# Mutations in a minibinder against a DUF1993 protein

The target was a DUF1993 domain-containing protein from Xanthomonadaceae.

Target sequence: MSSSKLQQIQHIFVSRLDTLSHILQVGQAHLADRDLINERLAPDMLPLGAQVAFACNQPRGFSQWCAGQPIDNIDPAAVASLEDAHALIADTRARVLAIACDDAQLDEIKRIGMGKGRYCELPGDQYVSEYLMPNLYFHITAAYAILRMLGAPVGKADFMRYLAAHIRQDG

The site spanned helices, loops and a strand running from K110 to G115. It mixed nonpolar side chains, including L46, F54, P76 and M114, with charged ones such as R40, D44 and R111.

The binder was a 65-residue miniprotein with two helices and a long C-terminal loop. Its starting sequence: VDFFDLDEYDLDEQQKKFLRSMKKRAMKRFGSDEEGKKKVKEEMKIDVKAMQRDGFLMGFNPNKQ

Co-folded model of the target and the binder:
């Protein structure tokens, strides 16, 4: 029996949330004397805490949409410490695992607000592929880049740690 | 008198909601005296600039219509 499209989306969201938690843990261990949550990649970019909040918004918003609930964005003031960041990631992960809808949800049209009265409408599978996944990766990459710029020993293997369980060895 | 008025900027209501939350946190970090307000203003100018550039795709509530 093959995995459903929903189960595949859940696996992706969970594994990328685990990546975010992992790179934060590495940064925390190696940069313990820095106020990491307030660090920025560039002078005109939002700080690490906001990058974590926006990364979590993507799978969290998906879970709320699947439950027929209004989507509420995470309060960025709530991510004021690495402890807050880890708690948010864990809560988001639990919400993704609790999704109970079926693949029919992915045929439903999602209206996506683009600000200033603009919007687009996409089927749920394109809502995931065109909007949620790019945003998720953008914000996790921003978090990675902040940590790496500051000297955390994170590399591509840390970013793609979810592949470790799939690695095999030729005889 | 509001020392940093978000209504003066080209921002939608979800962007303003986010920025009000960031202002509140900045005030806790820097304090509410005159020196603290100056630092909050400097931080808020950064956050507004970032929001004006990228905010519509940062994963805010995607439907306000």
């Amino acid at each position: 029996m093959s995995s459903s499209k929903l189960q595949q989306i859940q696996h992706i969201f969970v594994s990328r949330l685990d990546t975010l938690s992992h790179i934060l843990q590495v940064g925390q261990a190696h940069l313990a004397d820095r106020d990491l949550i307030n660090e920025r990649l560039a002078p005109d970019m939002l700080p690490l805490g906001a990058q974590v909040a926006f990364a979590c918004n993507q799978p969290r918003g998906f879970s709320q949409w699947c439950a027929g609930q209004p989507i509420d964005n995470i309060d960025p003031a709530a991510v004021a410490s690495l402890e807050d960041a880890h708690a948010l990631i864990a809560d988001t992960r639990a919400r993704v695992l609790a999704i109970a809808c079926d693949d029919a949800q992915l045929d439903e049209i999602k209206r996506i607000g683009m600000g200033k009265g603009r919007y687009c409408e996409l089927p749920g599978d394109q809502y995931v592929s065109e909007y949620l996944m790019p945003n998720l990766y953008f914000h996790i990459t921003a978090a990675y880049a902040i940590l790496r710029m500051l000297g955390a020993p994170v590399g591509k293997a840390d970013f793609m740690r979810y592949l470790a369980a799939h690695i095999r060895q030729d005889g | 008198v509001d020392f940093f008025d978000l209504d003066e900027y080209d921002l939608d209501e979800q962007q303003k909601k986010f920025l009000r939350s960031m202002k509140k946190r900045a005030m806790k970090r820097f304090g509410s005296d005159e020196e603290g307000k100056k630092k909050v203003k400097e931080e808020m100018k950064i956050d507004v600039k970032a929001m004006q550039r990228d905010g519509f795709l940062m994963g805010f509530n995607p439907n306000k219509q």

Each candidate was made from the running best, initially the starting design, and compared with it. All structures and binding changes here were predicted by computation, not observed in experiments.

## Candidate 1: R29→M/F60→Y/P62→H

Binder R29 sat in helix 1, and F60 and P62 in the C-terminal loop. Their contacts were unknown, because the starting design could not be placed reliably on the target. Predicted affinity fell, and the mutations were dropped. The new placement was also uncertain, and the loss could not be traced to any one change.

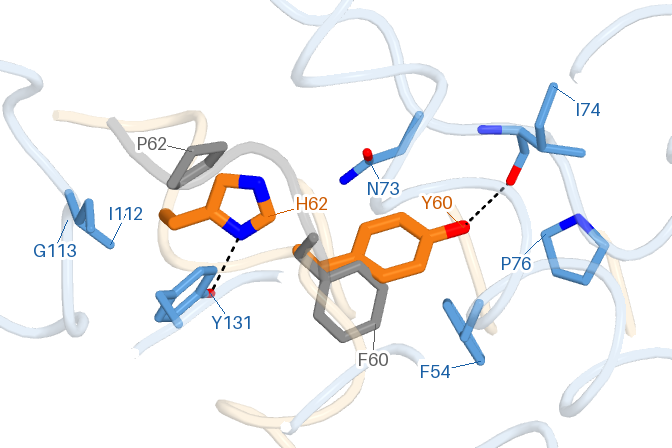
P62→H and F60→Y with target F54, N73, G113 and Y131, showing old side chains in gray, new ones in orange and target residues in blue. Each close-up shows one of several predicted models, with close polar atoms joined by dashes; the text goes by what most predictions agree on, which may be fewer bonds.

## Candidate 2: E43→W

A bulky aromatic ring replaced the acidic side chain of binder E43, which lay in helix 2 with no known partner. Predicted binding was reduced. Either the lost charge or the added bulk may have mattered, but no dependable structure distinguished them.

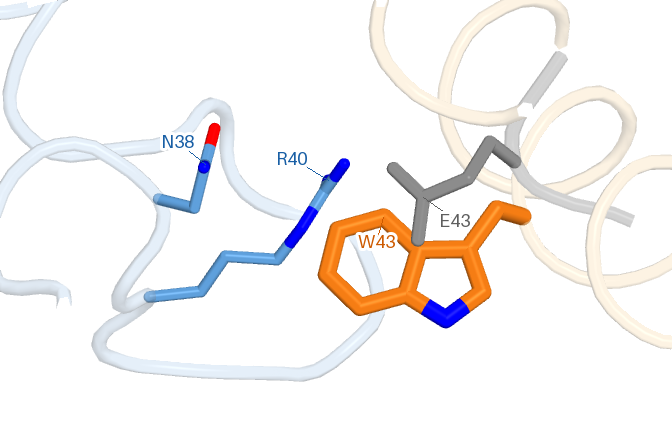
E43→W with target N38 and R40.

## Candidate 3: R25→N/F56→N

Binder R25 in helix 1 and F56 in the loop, neither with defined contacts, both became the small, polar asparagine. Predicted binding was essentially unchanged, and the binder's position stayed unresolved. The starting design remained the running best.

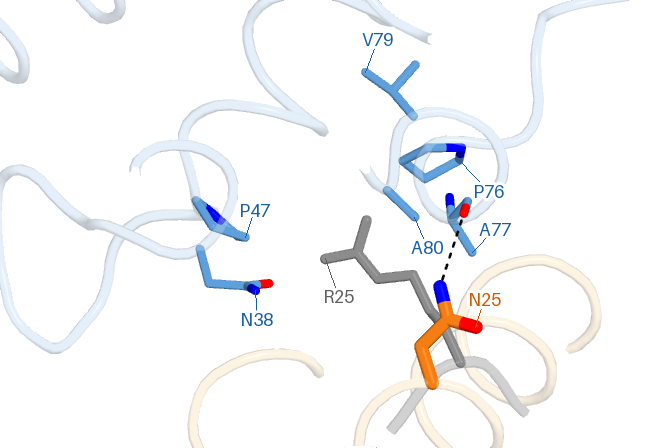
R25→N with target N38, A77, V79 and A80.

## Candidate 4: F18→L/S21→A

These helix 1 mutations removed the ring of binder F18 and the hydroxyl of S21, whose partners were undetermined. The predicted effect was negative. Leucine and alanine generally suit helices, but that did not yield a gain here, and there were no trustworthy contacts to explain why.

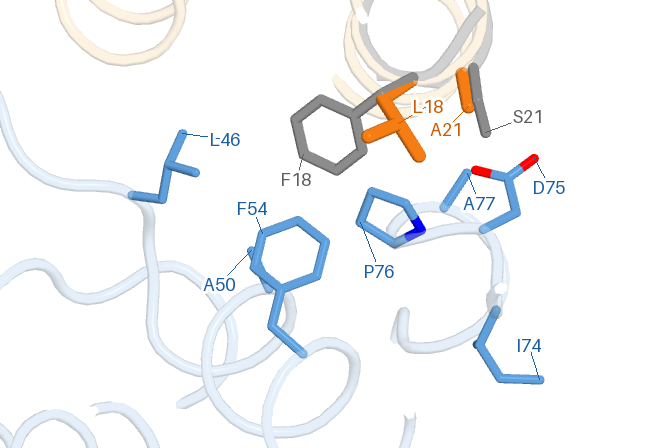
F18→L and S21→A with target L46, F54, D75 and P76.

## Candidate 5: F18→Y/E43→Q

Binder F18 gained a hydroxyl, while E43 lost its charge but kept its size. Neither had an established target contact. Predicted affinity held about level, and the pair was not kept. The docking remained unclear, though the mildness of both substitutions may explain their being tolerated.

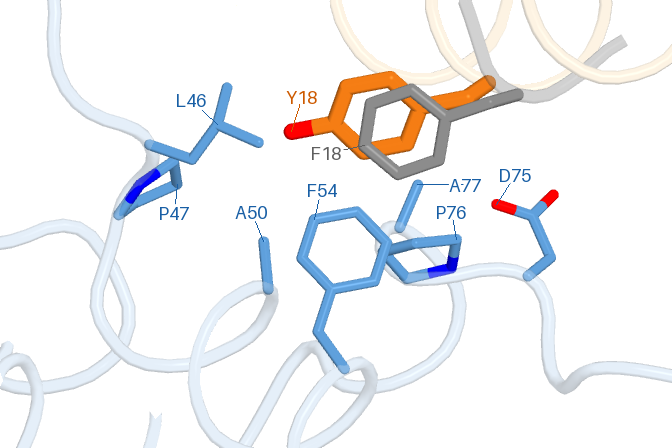
F18→Y with target L46, F54 and P76.

## Candidate 6: D10→P

Proline, which restricts the backbone, replaced binder D10, a residue with no assigned partner in the loop before helix 1. The predicted effect was roughly neutral. The binder still had no settled position, and aspartate stayed.

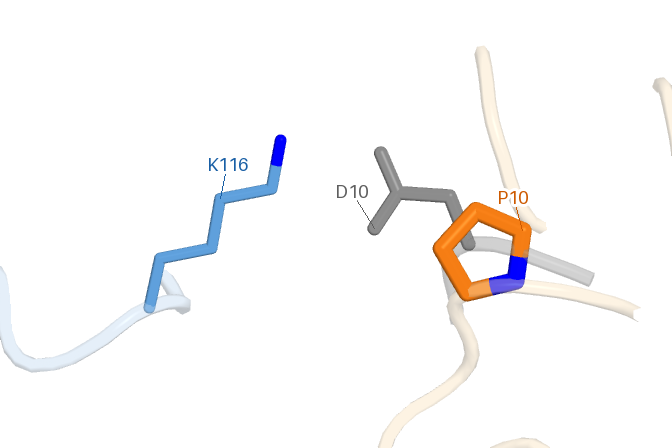
D10→P with target K116.

## Candidate 7: R25→Y

Binder R25, its target neighbors unknown, exchanged a flexible, positive side chain for a neutral aromatic one. Predicted affinity was lower. The modelled complex was too uncertain to supply a reason.

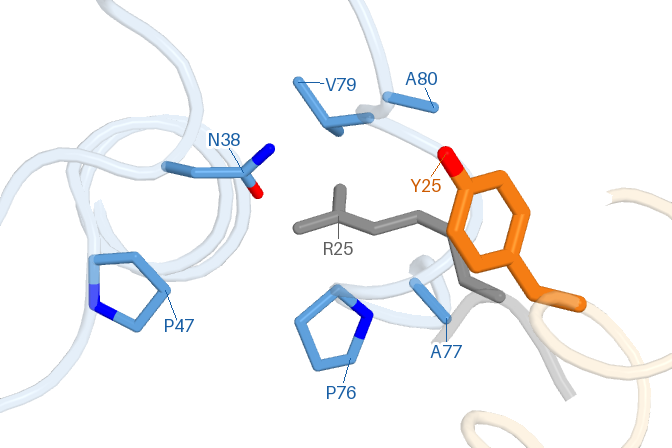
R25→Y with target N38, P47, A77 and V79.

## Candidate 8: R25→Y/A50→Q

The same tyrosine was combined with a longer, polar side chain at binder A50 in helix 2, another position without defined contacts. The pair was predicted to destabilize the complex and was discarded. No reliable placement emerged, and since tyrosine alone had been unfavorable, the glutamine could not be blamed.

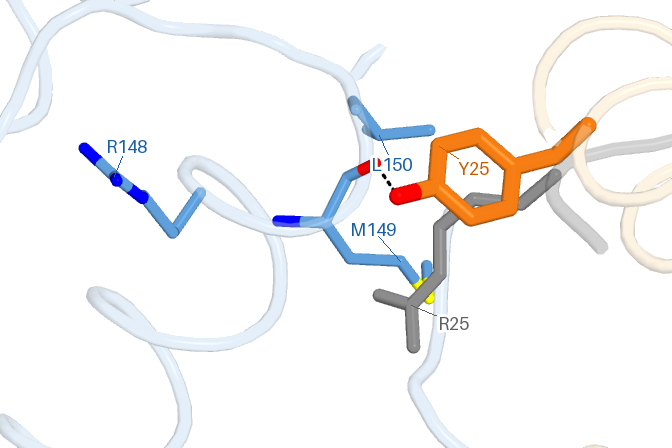
R25→Y with target R148, M149 and L150, the old binder superimposed on the new pose.

## Candidate 9: G59→S

Serine added a small polar side chain at binder G59, a flexible point in the C-terminal loop with no known partner. Predicted binding hardly moved, and the interface remained undefined. Glycine was retained.

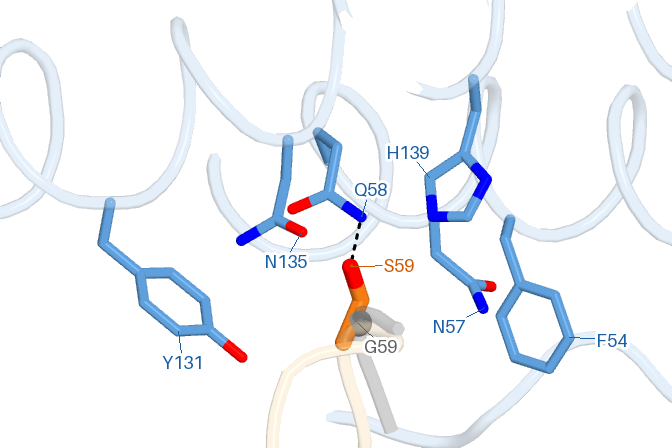
G59→S with target F54, N57, Q58 and H139.

## Candidate 10: D47→G

Binder D47 in helix 2, also without established contacts, lost its acidic side chain entirely. Predicted affinity fell, leaving the starting design as the running best. Glycine may have loosened the helix, or the charge may have been useful, but the uncertain structure settled neither possibility.

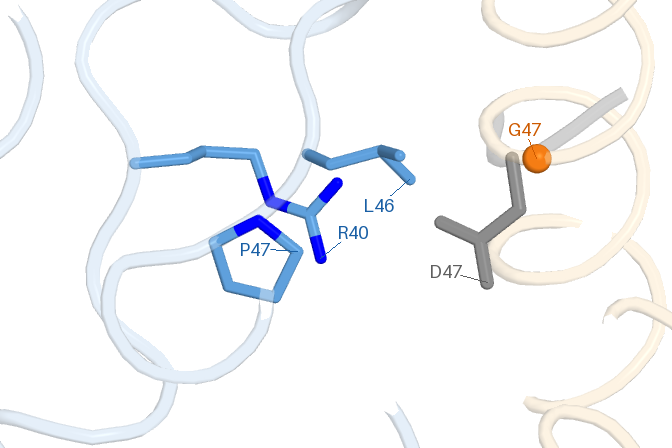
D47→G with target R40, L46 and P47.

## Candidate 11: N61→D

In the C-terminal loop, binder N61, whose contacts were unresolved, took on a negative charge with little change in shape. Predicted binding was improved, and this candidate became the running best.

The binder could now be placed on the target, with D61 only grazing target N73 and G113. Such light contacts did not explain the gain. One possibility is that the negative charge suited a stretch of target bearing K110 and R111.

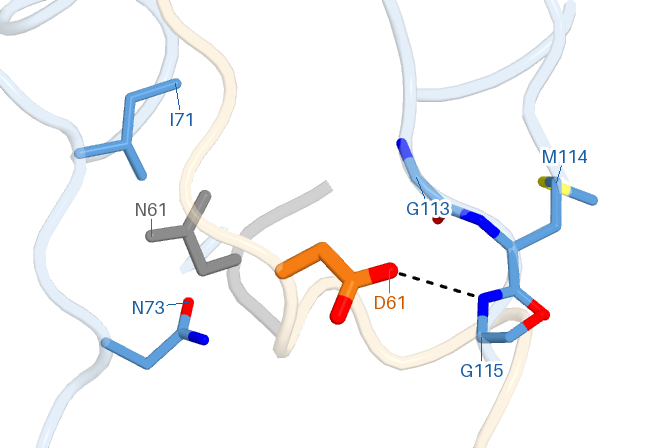
N61→D with target I71, N73 and G113.

## Candidate 12: F18→H

In the running best, binder F18 rested against target L46, F54 and P76. Histidine put a smaller, more polar ring there. Predicted affinity fell sharply, and the mutation was rejected.

The binder no longer had a dependable position. This nonpolar patch probably needed a large, mostly hydrophobic ring. That reading fitted the earlier tolerance of tyrosine and the loss with leucine, although each had come with a second mutation in a poorly placed binder.

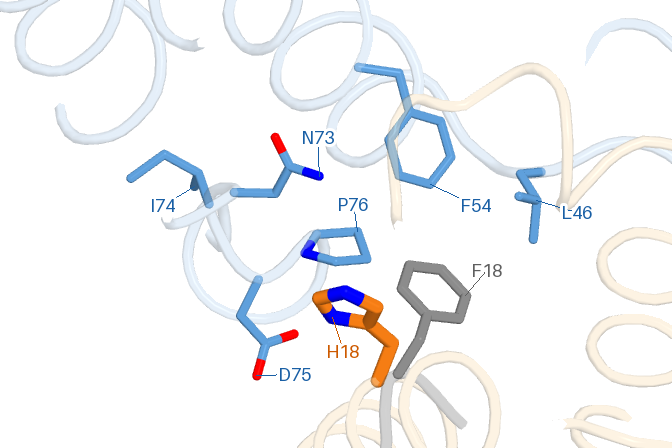
F18→H with target L46, F54 and P76.

## Candidate 13: F60→Y

Binder F60, which lay against target F54, gained a hydroxyl. Predicted affinity rose, and the mutation was carried forward with D61.

Y60 only brushed target I71, N73 and G113, but the interface shifted elsewhere. Binder F18 met target I74, binder R25 hydrogen-bonded to the backbone of target A77, and binder D54 reached target F138. Meanwhile, binder D47 and M58 left target L46, and binder F56 left target M114. The benefit may have come from this rearrangement more than from the hydroxyl's own contacts. Candidate 1 had also contained Y60, but with two other mutations and without D61, so context probably mattered.

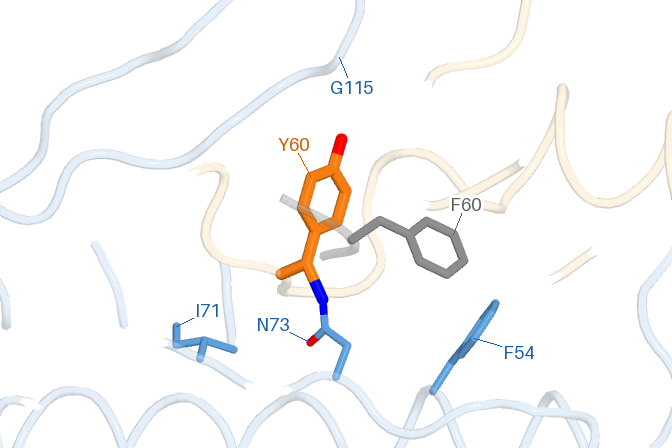
F60→Y with target F54, I71, N73 and G115.

## Candidate 14: I46→M/P62→S

Binder I46 in helix 2, which leaned on target R40, became the longer, unbranched methionine. Binder P62, a loop residue with no persistent target contact, became serine. Predicted affinity was much higher, and both mutations entered the running best.

M46 kept the contact with target R40 and also reached P43. S62 lay against target G113 and formed a backbone-to-backbone hydrogen bond with it, while its hydroxyl bonded to the backbone at target G113, M114 and G115. Binder D12 gained contact with target G115 and K116, and binder A50 with target D44. The recent contacts with target I74 and F138 disappeared, as did one between binder L57 and target M114.

Proline has neither a backbone NH nor a hydroxyl, so serine plausibly let the loop pair with the edge of the target strand. Its share of the gain could not be separated from methionine's.

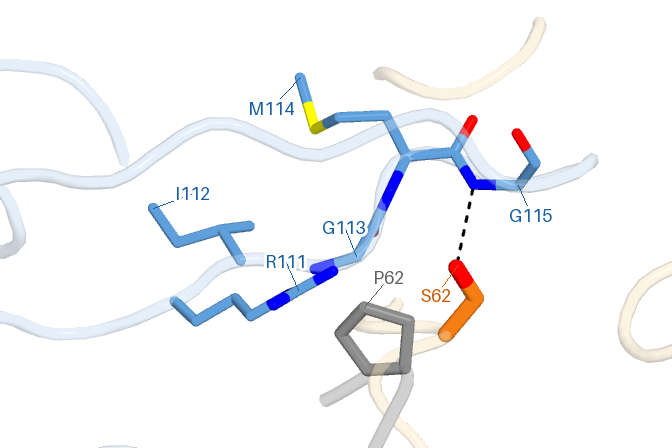
P62→S with target R111, I112, G113, M114 and G115.

## Candidate 15: K49→A/F56→P/N63→E

Binder K49 in helix 2 had touched target D44. In the loop, binder F56 had rested on target M114, and binder N63 had lain against target R111, hydrogen-bonding to its backbone. Replacing them with alanine, proline and glutamate was predicted to stabilize the complex, and all three mutations were kept.

A49 still touched target D44. P56 stayed against target M114 and added a hydrogen bond from its own backbone to target Y131. E63 remained beside target R111, exchanging the hydrogen bond for a salt bridge. Binder L57 regained target M114, and binder Y60 settled against target F54. The charge pairing and a stiffer loop may both have helped, but none of these mutations was tested alone.

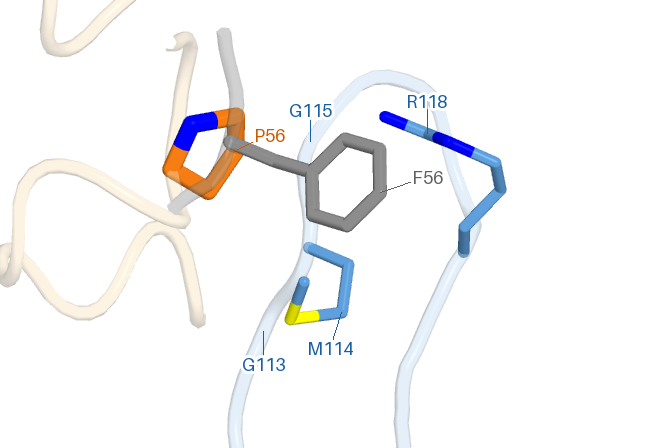
F56→P with target G113, M114, G115 and R118.

## Candidate 16: Q65→W

The binder's C-terminal Q65, which touched target I71, became tryptophan. Predicted binding was about the same, so the running best stood. W65 made no lasting contact with the target, perhaps because the chain end was too mobile to seat a large ring.

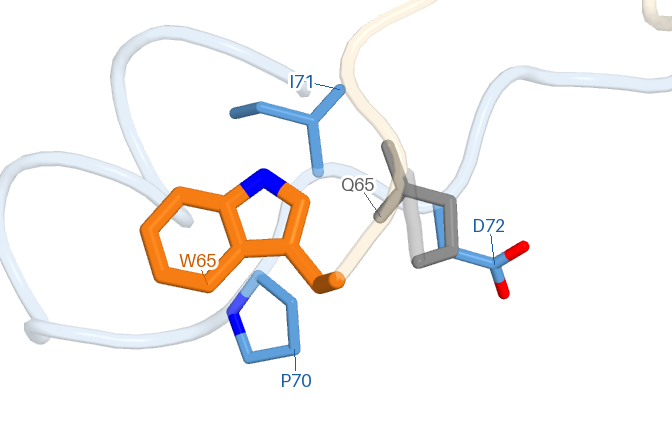
Q65→W with target P70, I71 and D72.

## The resulting design: I46→M/K49→A/F56→P/F60→Y/N61→D/P62→S/N63→E

Candidate 15 was the best overall. Its predicted affinity was far higher than the starting design's, and its interface was modelled with confidence.

Final sequence: VDFFDLDEYDLDEQQKKFLRSMKKRAMKRFGSDEEGKKKVKEEMKMDVAAMQRDGPLMGYDSEKQ

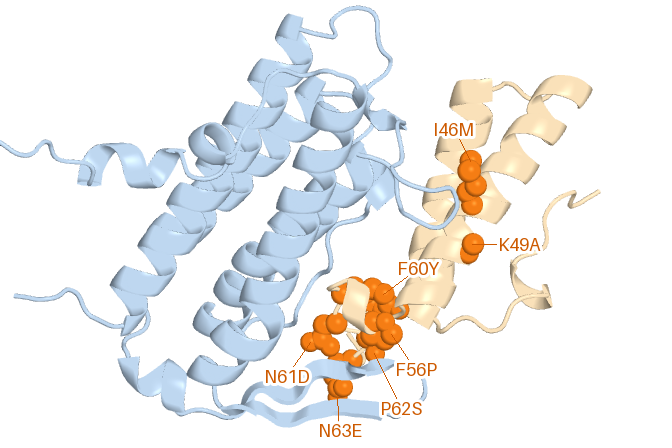
The whole final complex, with the target in pale blue, the binder in pale orange and side chains that differ from the start as orange spheres.

## What the predictions favored against this target

Every gain involved the binder's C-terminal loop, where the predictions favored acidic and hydrogen-bonding residues facing the target strand. In the final model, binder D61 and E63 formed salt bridges with target K110 and R111, respectively, and the small, polar S62 between them bonded to the strand's backbone. Nearby, the favored side chains offered nonpolar surface: binder P56 and L57 covered target M114, and binder M58 and Y60 met target F54, with tyrosine preferred to phenylalanine at position 60.

On helix 1, the predictions favored a large hydrophobic ring at binder position 18, against target F54 and P76. Arginine suited position 25, where it hydrogen-bonded to target N38 and the backbone of target V79. On helix 2, the favored design matched charges, pairing binder E43 and D47 with target R40 and binder R53 with target D44. Binder M46 and the small A49 and A50 fitted against the same target loop.

The clearest change to avoid was histidine at binder position 18. The predictions also disfavored tyrosine at 25, tryptophan at 43 and glycine at 47, while tryptophan at the C-terminus offered no clear benefit.